Nanobody replacements against a Rhodococcus DUF6508 protein

The starting design was a 115-residue nanobody (VHH) that sat with all three CDR loops against a largely helical surface of its target, a DUF6508 domain-containing protein from Rhodococcus.

Target sequence: MGTELDDAPFIEAIDAMTPRDWEELRSLVSNLDSYSSSCARDDTAAAEASADLSVVGWAWDFLHDRGLIVPFDWPSWEGKAVLELSDPRPIGHASAADCLRYLTVSVRADRYVVGAFESYVEDGLMGSLLRRLLETTGNAS

Starting nanobody: QVQLQESGGGLVQAGGSLRLSCAVSGIRFFVRNVYWYRQAPGKQRELVAIIPLLGAPKYADSAKGRFTISRDNTKNTVYLQMDNLKPEDTAVYYCNAIWQFREYWGQGTQVTVSS

Co-folded model of the target and the binder:
Amino acid sequence: MGTELDDAPFIEAIDAMTPRDWEELRSLVSNLDSYSSSCARDDTAAAEASADLSVVGWAWDFLHDRGLIVPFDWPSWEGKAVLELSDPRPIGHASAADCLRYLTVSVRADRYVVGAFESYVEDGLMGSLLRRLLETTGNAS
Amino acid sequence: QVQLQESGGGLVQAGGSLRLSCAVSGIRFFVRNVYWYRQAPGKQRELVAIIPLLGAPKYADSAKGRFTISRDNTKNTVYLQMDNLKPEDTAVYYCNAIWQFREYWGQGTQVTVSS
């Protein structure tokens, strides 16, 4: 049945971000894009990119340390289909709160599928979500 | 380079079973969704089953109750178990995945069900 989503805790998390945090996020997105692009270009570059997991750890730590992983009942949330079906269209229309919902799901999925978070980074989904967050909050540049 | 390779097709009598495999290579981790499609001669390609990374598999009506899709992420391989096969299941079966928002297809594996 239609359950109204509560955006307040997500908006609070966003509002707690400082200008320095947004600046770091822009750098992180650039590094995630470089990592994902290296994975796509050729077998040698892909092997070298996959050996450099430091950007994965950076993304993981940033999300946790800045409070962007906000608890909610994600297993019941129909919106998680974006991560399941790899459909990019909903990302382009996501609100800032939904971006945090997707980010929370991406981290929590690792409890159920070991390596899920790494796969979202390698696939370019993580970079896309974080870029959208920057866009929705006016912090892309 | 991402590559998908199907295997396990062949000739089987009606009522029999086959297990198809889709091995994904060229990535360190694993793709999110994997799709099985089939295409009979002269017909359009049709979806058979979907297995997401999170959540329950989904099946076309023609496959429900007879086909089971599963995945082994440690081998980056997806399986389609096909039971109680019928002549109308005769087709080339393709696996399909999306990675970095690009679509990848395998070469296909022929399944032939004789009456």

All structures and all gains or losses in binding were computed, and none was checked by experiment. Residues are numbered sequentially along each chain, not by an antibody scheme.

In CDR1, F29 and F30 lay along the target between V113 and E122, while R32 formed a salt bridge with target D123. In CDR2, P52, L53 and L54 rested against target E84, V113 and A109, respectively. In CDR3, I98 touched target S86, W99 and Q100 gathered around target E122 and D123, and F101 reached target P88 and G124.

1. F30->Y/L54->T/F101->H was a poorer predicted binder than the starting design. The mutant could not be placed reliably on the target, so its contacts were unknown. All three replacements added polarity where the old side chains had met mostly nonpolar target residues, including V113, A109 and P88. That may explain the loss, although no single replacement could be blamed.

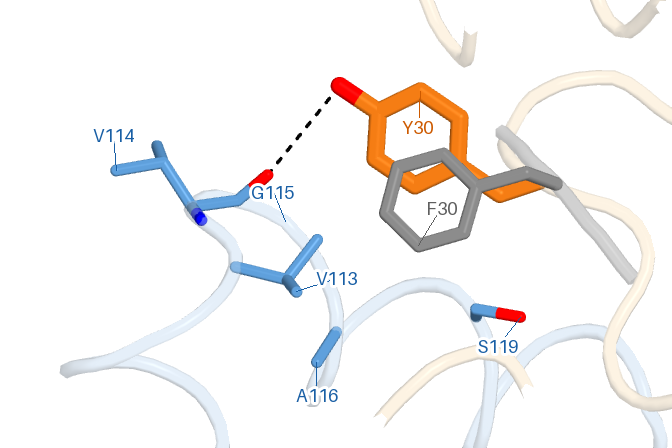
Binder F30->Y near target V113, G115, A116 and S119, with the old side chain in gray, the new one in orange and target residues in blue. The close-ups each come from a single predicted structure, whose polar contacts are dashed; only those that persist from model to model count as bonds in the text.

2. G55->I was predicted to improve binding. The CDR2 glycine had only grazed target E84, whereas isoleucine lay against target K80. A lysine carries several methylene groups below its charge, and these plausibly offered the new side chain a hydrophobic surface. This mutant became the working design, the base for further replacements.

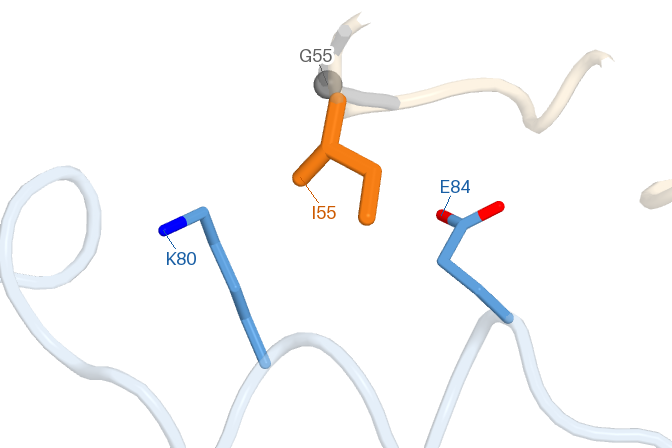
Binder G55->I beside target K80 and E84.

3. With Q100->G, computed binding went up. The CDR3 glutamine had hydrogen-bonded to the backbone of target S36 and E122 and engaged target D123. Glycine exchanged these contacts for a backbone hydrogen bond to target S86, while binder R32 gained contact with target E84 and the backbone of target S119. Removing the side chain may have let the loops settle more favorably. The replacement was kept.

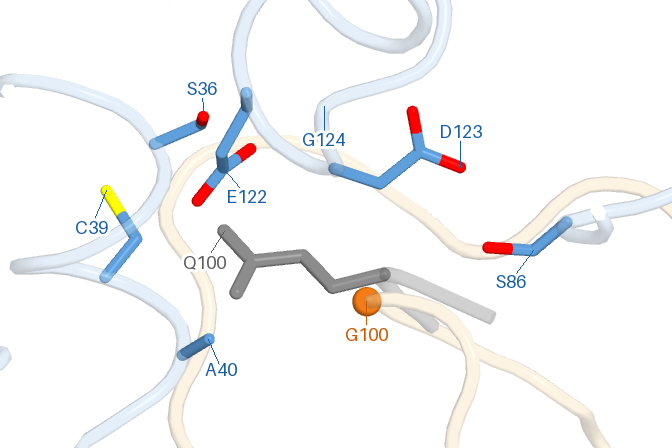
Binder Q100->G among target S36, S86, E122 and D123.

4. F29->M weakened the modelled interaction. Methionine kept this CDR1 position's contacts with target G115, E118 and S119 and its backbone hydrogen bond to target E122, and it also leaned on that glutamate. However, binder R32 lost the contacts it had just gained, so the cost may have arisen away from the replaced residue. The working design retained F29.

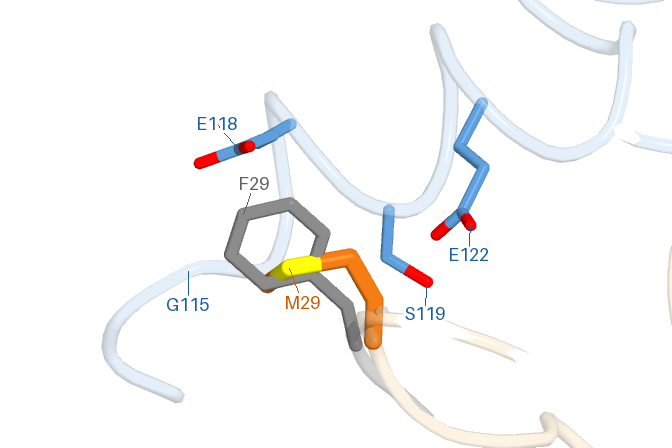
Binder F29->M against target G115, E118, S119 and E122.

5. I98->Q gave a better predicted binder and was carried forward. Isoleucine had rested on target S86, which glutamine hardly reached, and neighboring binder W99 shifted from target C39 and A40 to target S119. An amide may suit the surroundings of a serine better than a hydrocarbon does, but no new hydrogen bond appeared to support that reading.

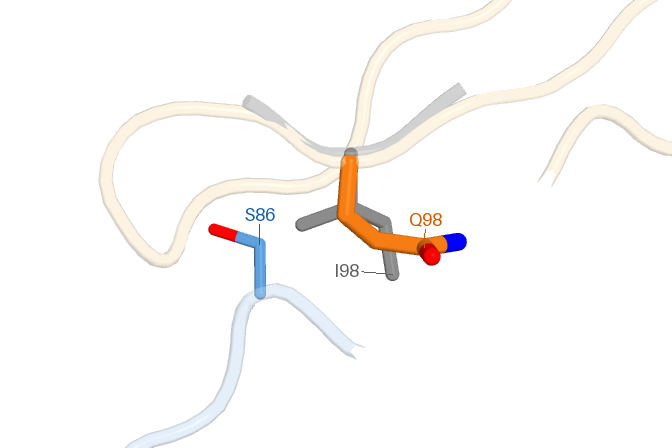
Binder I98->Q next to target S86.

6. R32->L/P52->N/Q98->Y sharply reduced predicted binding and was dropped. No dependable model of the complex emerged. Binder R32 had paired with target D123 and hydrogen-bonded to the backbone of target L83, L85 and S119, none of which a leucine side chain can do. This was a likely cause, but it could not be separated from the changes beside target E84 and S86.

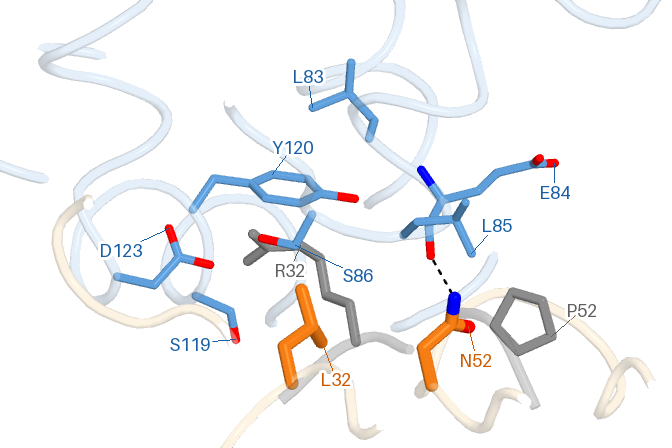
Binder R32->L and P52->N with target L83, E84, L85, S119 and D123.

7. L53->Q/L54->I/G100->P was a far poorer predicted binder, with no trustworthy placement on the target. Glutamine put a polar group where leucine had met target V113, and isoleucine changed the shape facing target A109. Proline restricted the backbone and removed its NH where glycine had bonded to target S86. Any of these could have contributed, and none was kept.

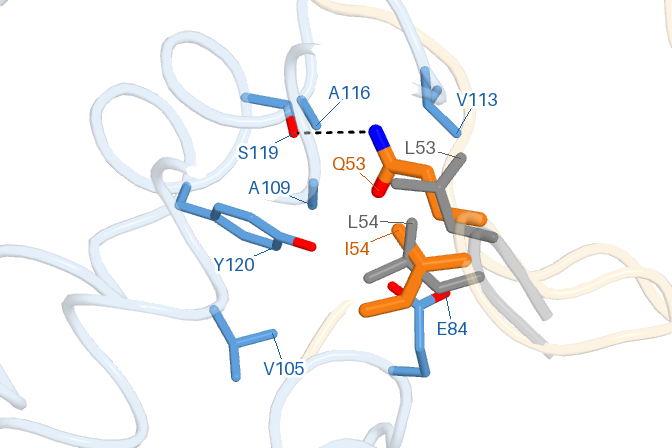
Binder L53->Q and L54->I near target E84, A109 and V113.

8. The reversion G100->Q sent computed binding steeply down. Glutamine recovered its hydrogen bonds to target S36, E122 and D123, but the backbone bond to target S86 disappeared. Target E84 also lost its packing with binder R32 and its backbone-to-backbone hydrogen bond with binder N33. As in mutant 3, glutamine seemed to compete with the hold on that part of the target, so the working design kept glycine.

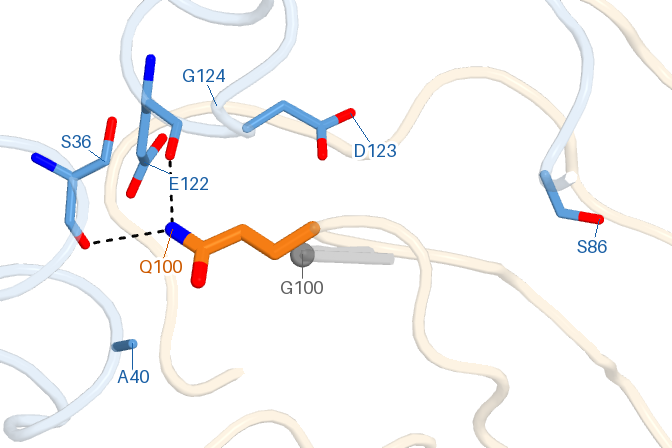
Binder G100->Q with target S36, A40, S86, E122 and D123.

9. R32->Q/P52->D/L53->F was predicted to impair binding severely and was set aside. Its position on the target was uncertain, leaving only chemical inference. Glutamine lacked the charge for the salt bridge to target D123, aspartate brought a negative charge near target E84, and phenylalanine may have been too bulky beside target V113.

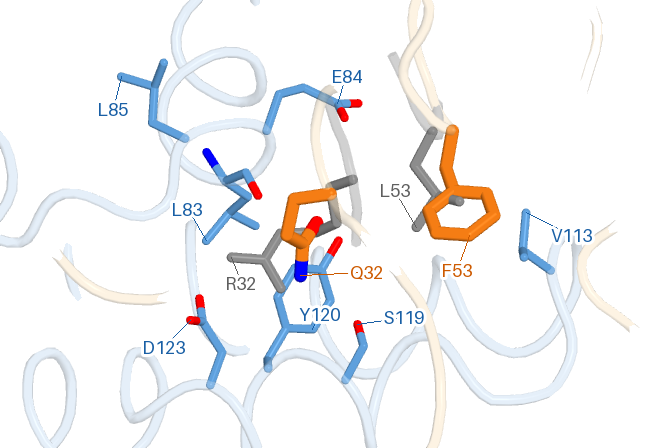
Binder R32->Q and L53->F, with the mutant laid onto the earlier design's pose, near target E84, V113, Y120 and D123.

10. With F30->L/P52->A/F101->Y, the modelled interaction became much weaker. Binder L30 still met target V113 but missed target G115 and A116, while binder A52 stayed against target E84. Binder F101 had covered target S86, D87, P88, G124 and L125, yet tyrosine held only the proline and lost the backbone hydrogen bond to the serine. Poorer coverage at both phenylalanine sites was a plausible cause, and the working design stood.

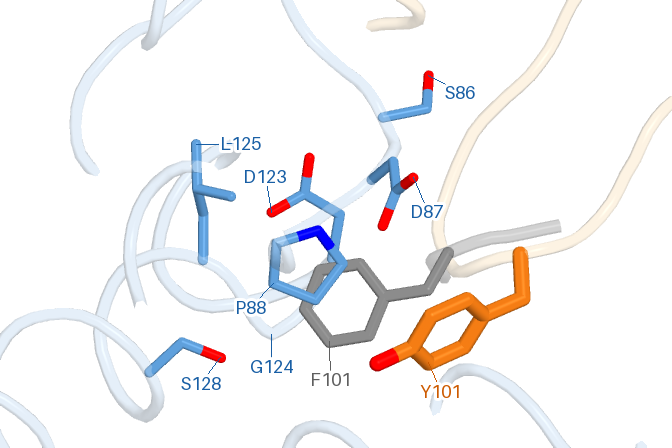
Binder F101->Y beside target S86, D87, P88, G124 and L125.

11. L53->G greatly reduced predicted binding and was not adopted. The binder's leucine had touched target V113 with its side chain and bonded to target E84 through its backbone. Without it, no convincing arrangement of the complex was found. Glycine probably both emptied a hydrophobic contact and loosened CDR2.

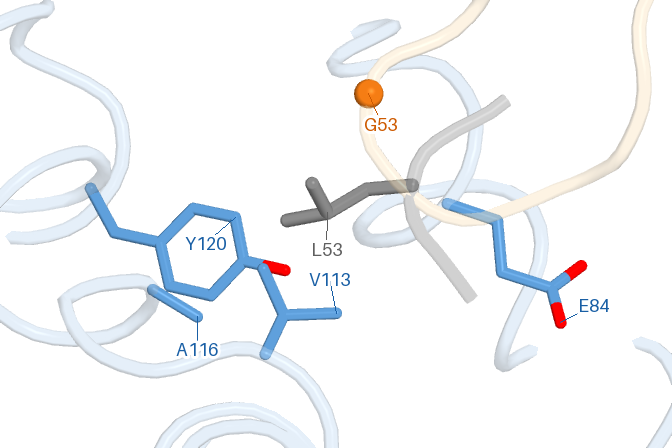
Binder L53->G near target E84, V113, A116 and Y120.

12. I27->N/F29->M/G100->Q improved predicted binding and became the working design. Binder N27, like the isoleucine before it, only brushed target E122. Binder M29 added contact with target G115, and binder R28 gained a salt bridge to target E118. Binder Q100 reached target S36, A40, E122 and D123, this time keeping the backbone bond to target S86. Since F29->M and G100->Q had each been unfavorable alone, their effects appeared to depend on the surrounding sequence.

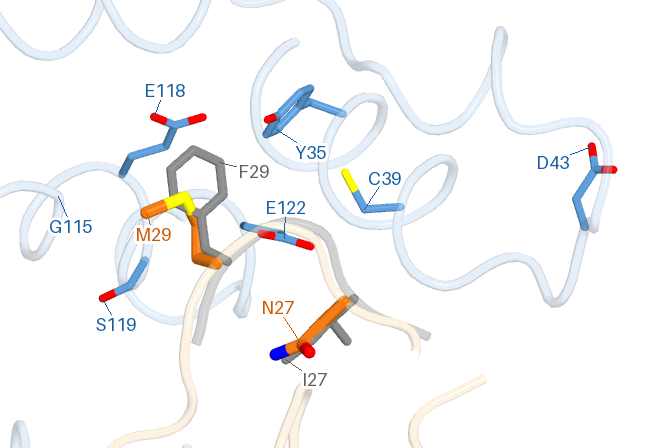
Binder I27->N and F29->M with target Y35, D43, G115, E118 and E122.

13. The reversion N27->I made a much poorer predicted binder, so asparagine stayed. This isolated position 27 as important in the new background, although its direct contacts did not explain why, since either residue scarcely met target E122. Elsewhere, binder R32 again lost its packing on target E84, and binder N33 lost its backbone-to-backbone bond to that residue. Asparagine may have acted through the shape of CDR1.

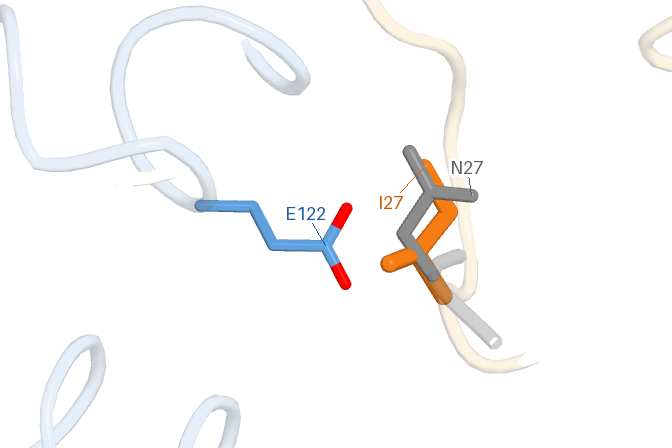
Binder N27->I next to target E122.

14. Computed binding fell far with M29->R/P52->L/Q98->V, and the mutant was discarded. Binder R29 formed a salt bridge with target E118 but no longer lay against target G115 or E122. Binder L52 and V98 still touched target E84 and S86, while binder R32 lost contacts with target L83 and E84 and bonded to target S119. The new charge pair evidently did not offset the combined costs.

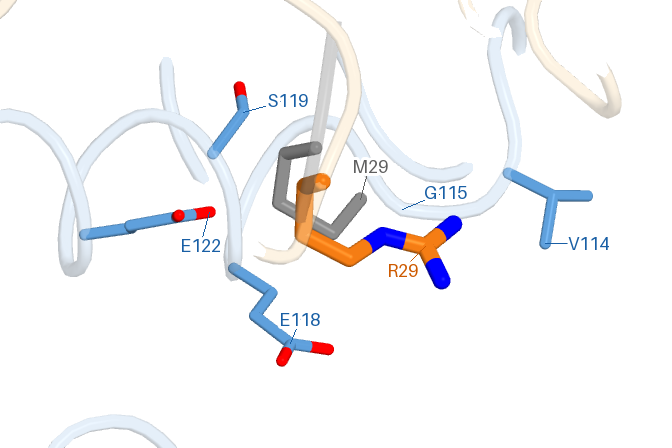
Binder M29->R against target G115, E118, S119 and E122.

15. L54->I was predicted to impair binding strongly. The backbone hydrogen bond to target E84 survived, but the side chain left target A109 and lay against that glutamate instead. Binder R32 lost its packing there, and binder N33 its backbone-to-backbone bond. Isoleucine branches closer to the backbone than leucine, so the site appeared to need a particular shape as well as hydrophobicity. Leucine was retained.

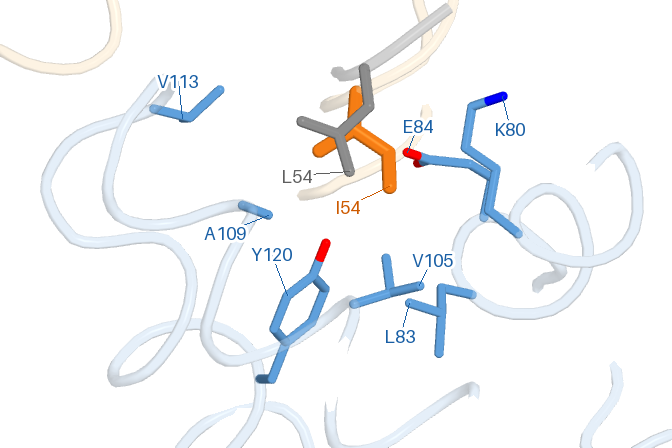
Binder L54->I among target L83, E84, V105 and A109.

16. L53->I left predicted binding essentially unchanged, and the working design stayed as it was. Isoleucine preserved both the contact with target V113 and the backbone hydrogen bond to target E84. Together with mutant 11, this suggested that binder position 53 needed aliphatic bulk but was less sensitive to branching than position 54.

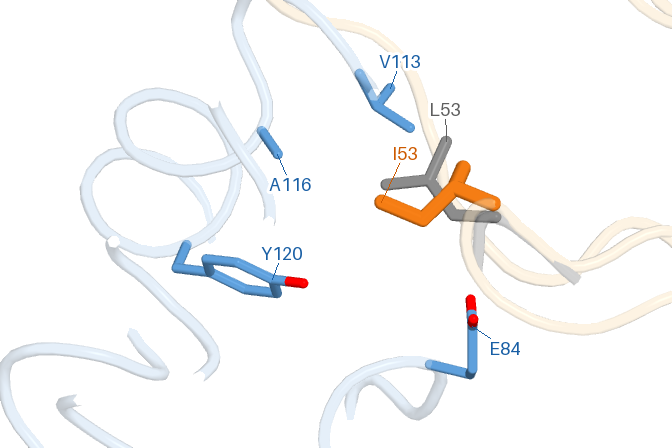
Binder L53->I with target E84, V113, A116 and Y120.

17. Q98->A made the modelled interaction far weaker and was not kept. Alanine touched target S86, as glutamine did in the working design, so the local contact did not explain the result. Farther away, binder N33 lost its backbone bond to target E84, and binder I55 came off target A81 and E84. Glutamine may have helped set the position of the whole nanobody.

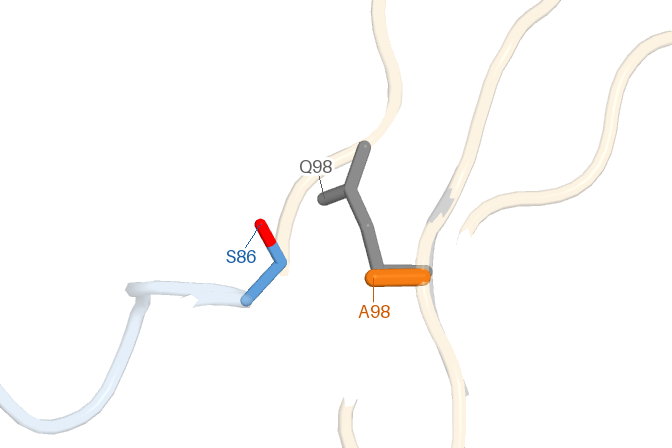
Binder Q98->A beside target S86.

The best design overall was mutant 12, a far better predicted binder than the start, with a confidently modelled interface. It carried I27->N/F29->M/G55->I/I98->Q, and position 100 had returned to its original glutamine.

Final nanobody: QVQLQESGGGLVQAGGSLRLSCAVSGNRMFVRNVYWYRQAPGKQRELVAIIPLLIAPKYADSAKGRFTISRDNTKNTVYLQMDNLKPEDTAVYYCNAQWQFREYWGQGTQVTVSS

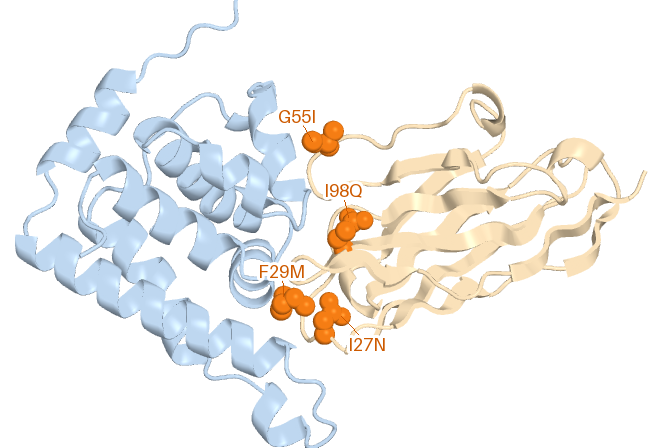
The whole final complex, with the target in pale blue, the binder in pale orange and the side chains that differ from the start as orange spheres.

The predictions favored a binder that held both the target's L83 to P88 segment and its V113 to L125 stretch. Binder R32 linked them through hydrogen bonds to the target backbone and a salt bridge to target D123, although it was never replaced alone. The backbones of binder N33, L53 and L54 bonded to target E84, and those of binder Q100 and F101 to target S86. Losing the hold of binder R32 or N33 on target E84 repeatedly accompanied poorer predicted binding.

Among binder side chains, single replacements favored leucine or isoleucine at 53, leucine at 54, isoleucine over glycine at 55, and the amides N27 and Q98, despite their modest direct contacts. Support for F30, P52 and F101 came only from combined mutants. M29 and Q100 were favored only in a design that also had N27, while beside I27, phenylalanine and glycine did better. The predictions argued against removing the side chain at 53, moving the branch at 54 or shortening Q98 to alanine and, less directly, against neutralizing R32 or making the hydrophobic contact residues more polar.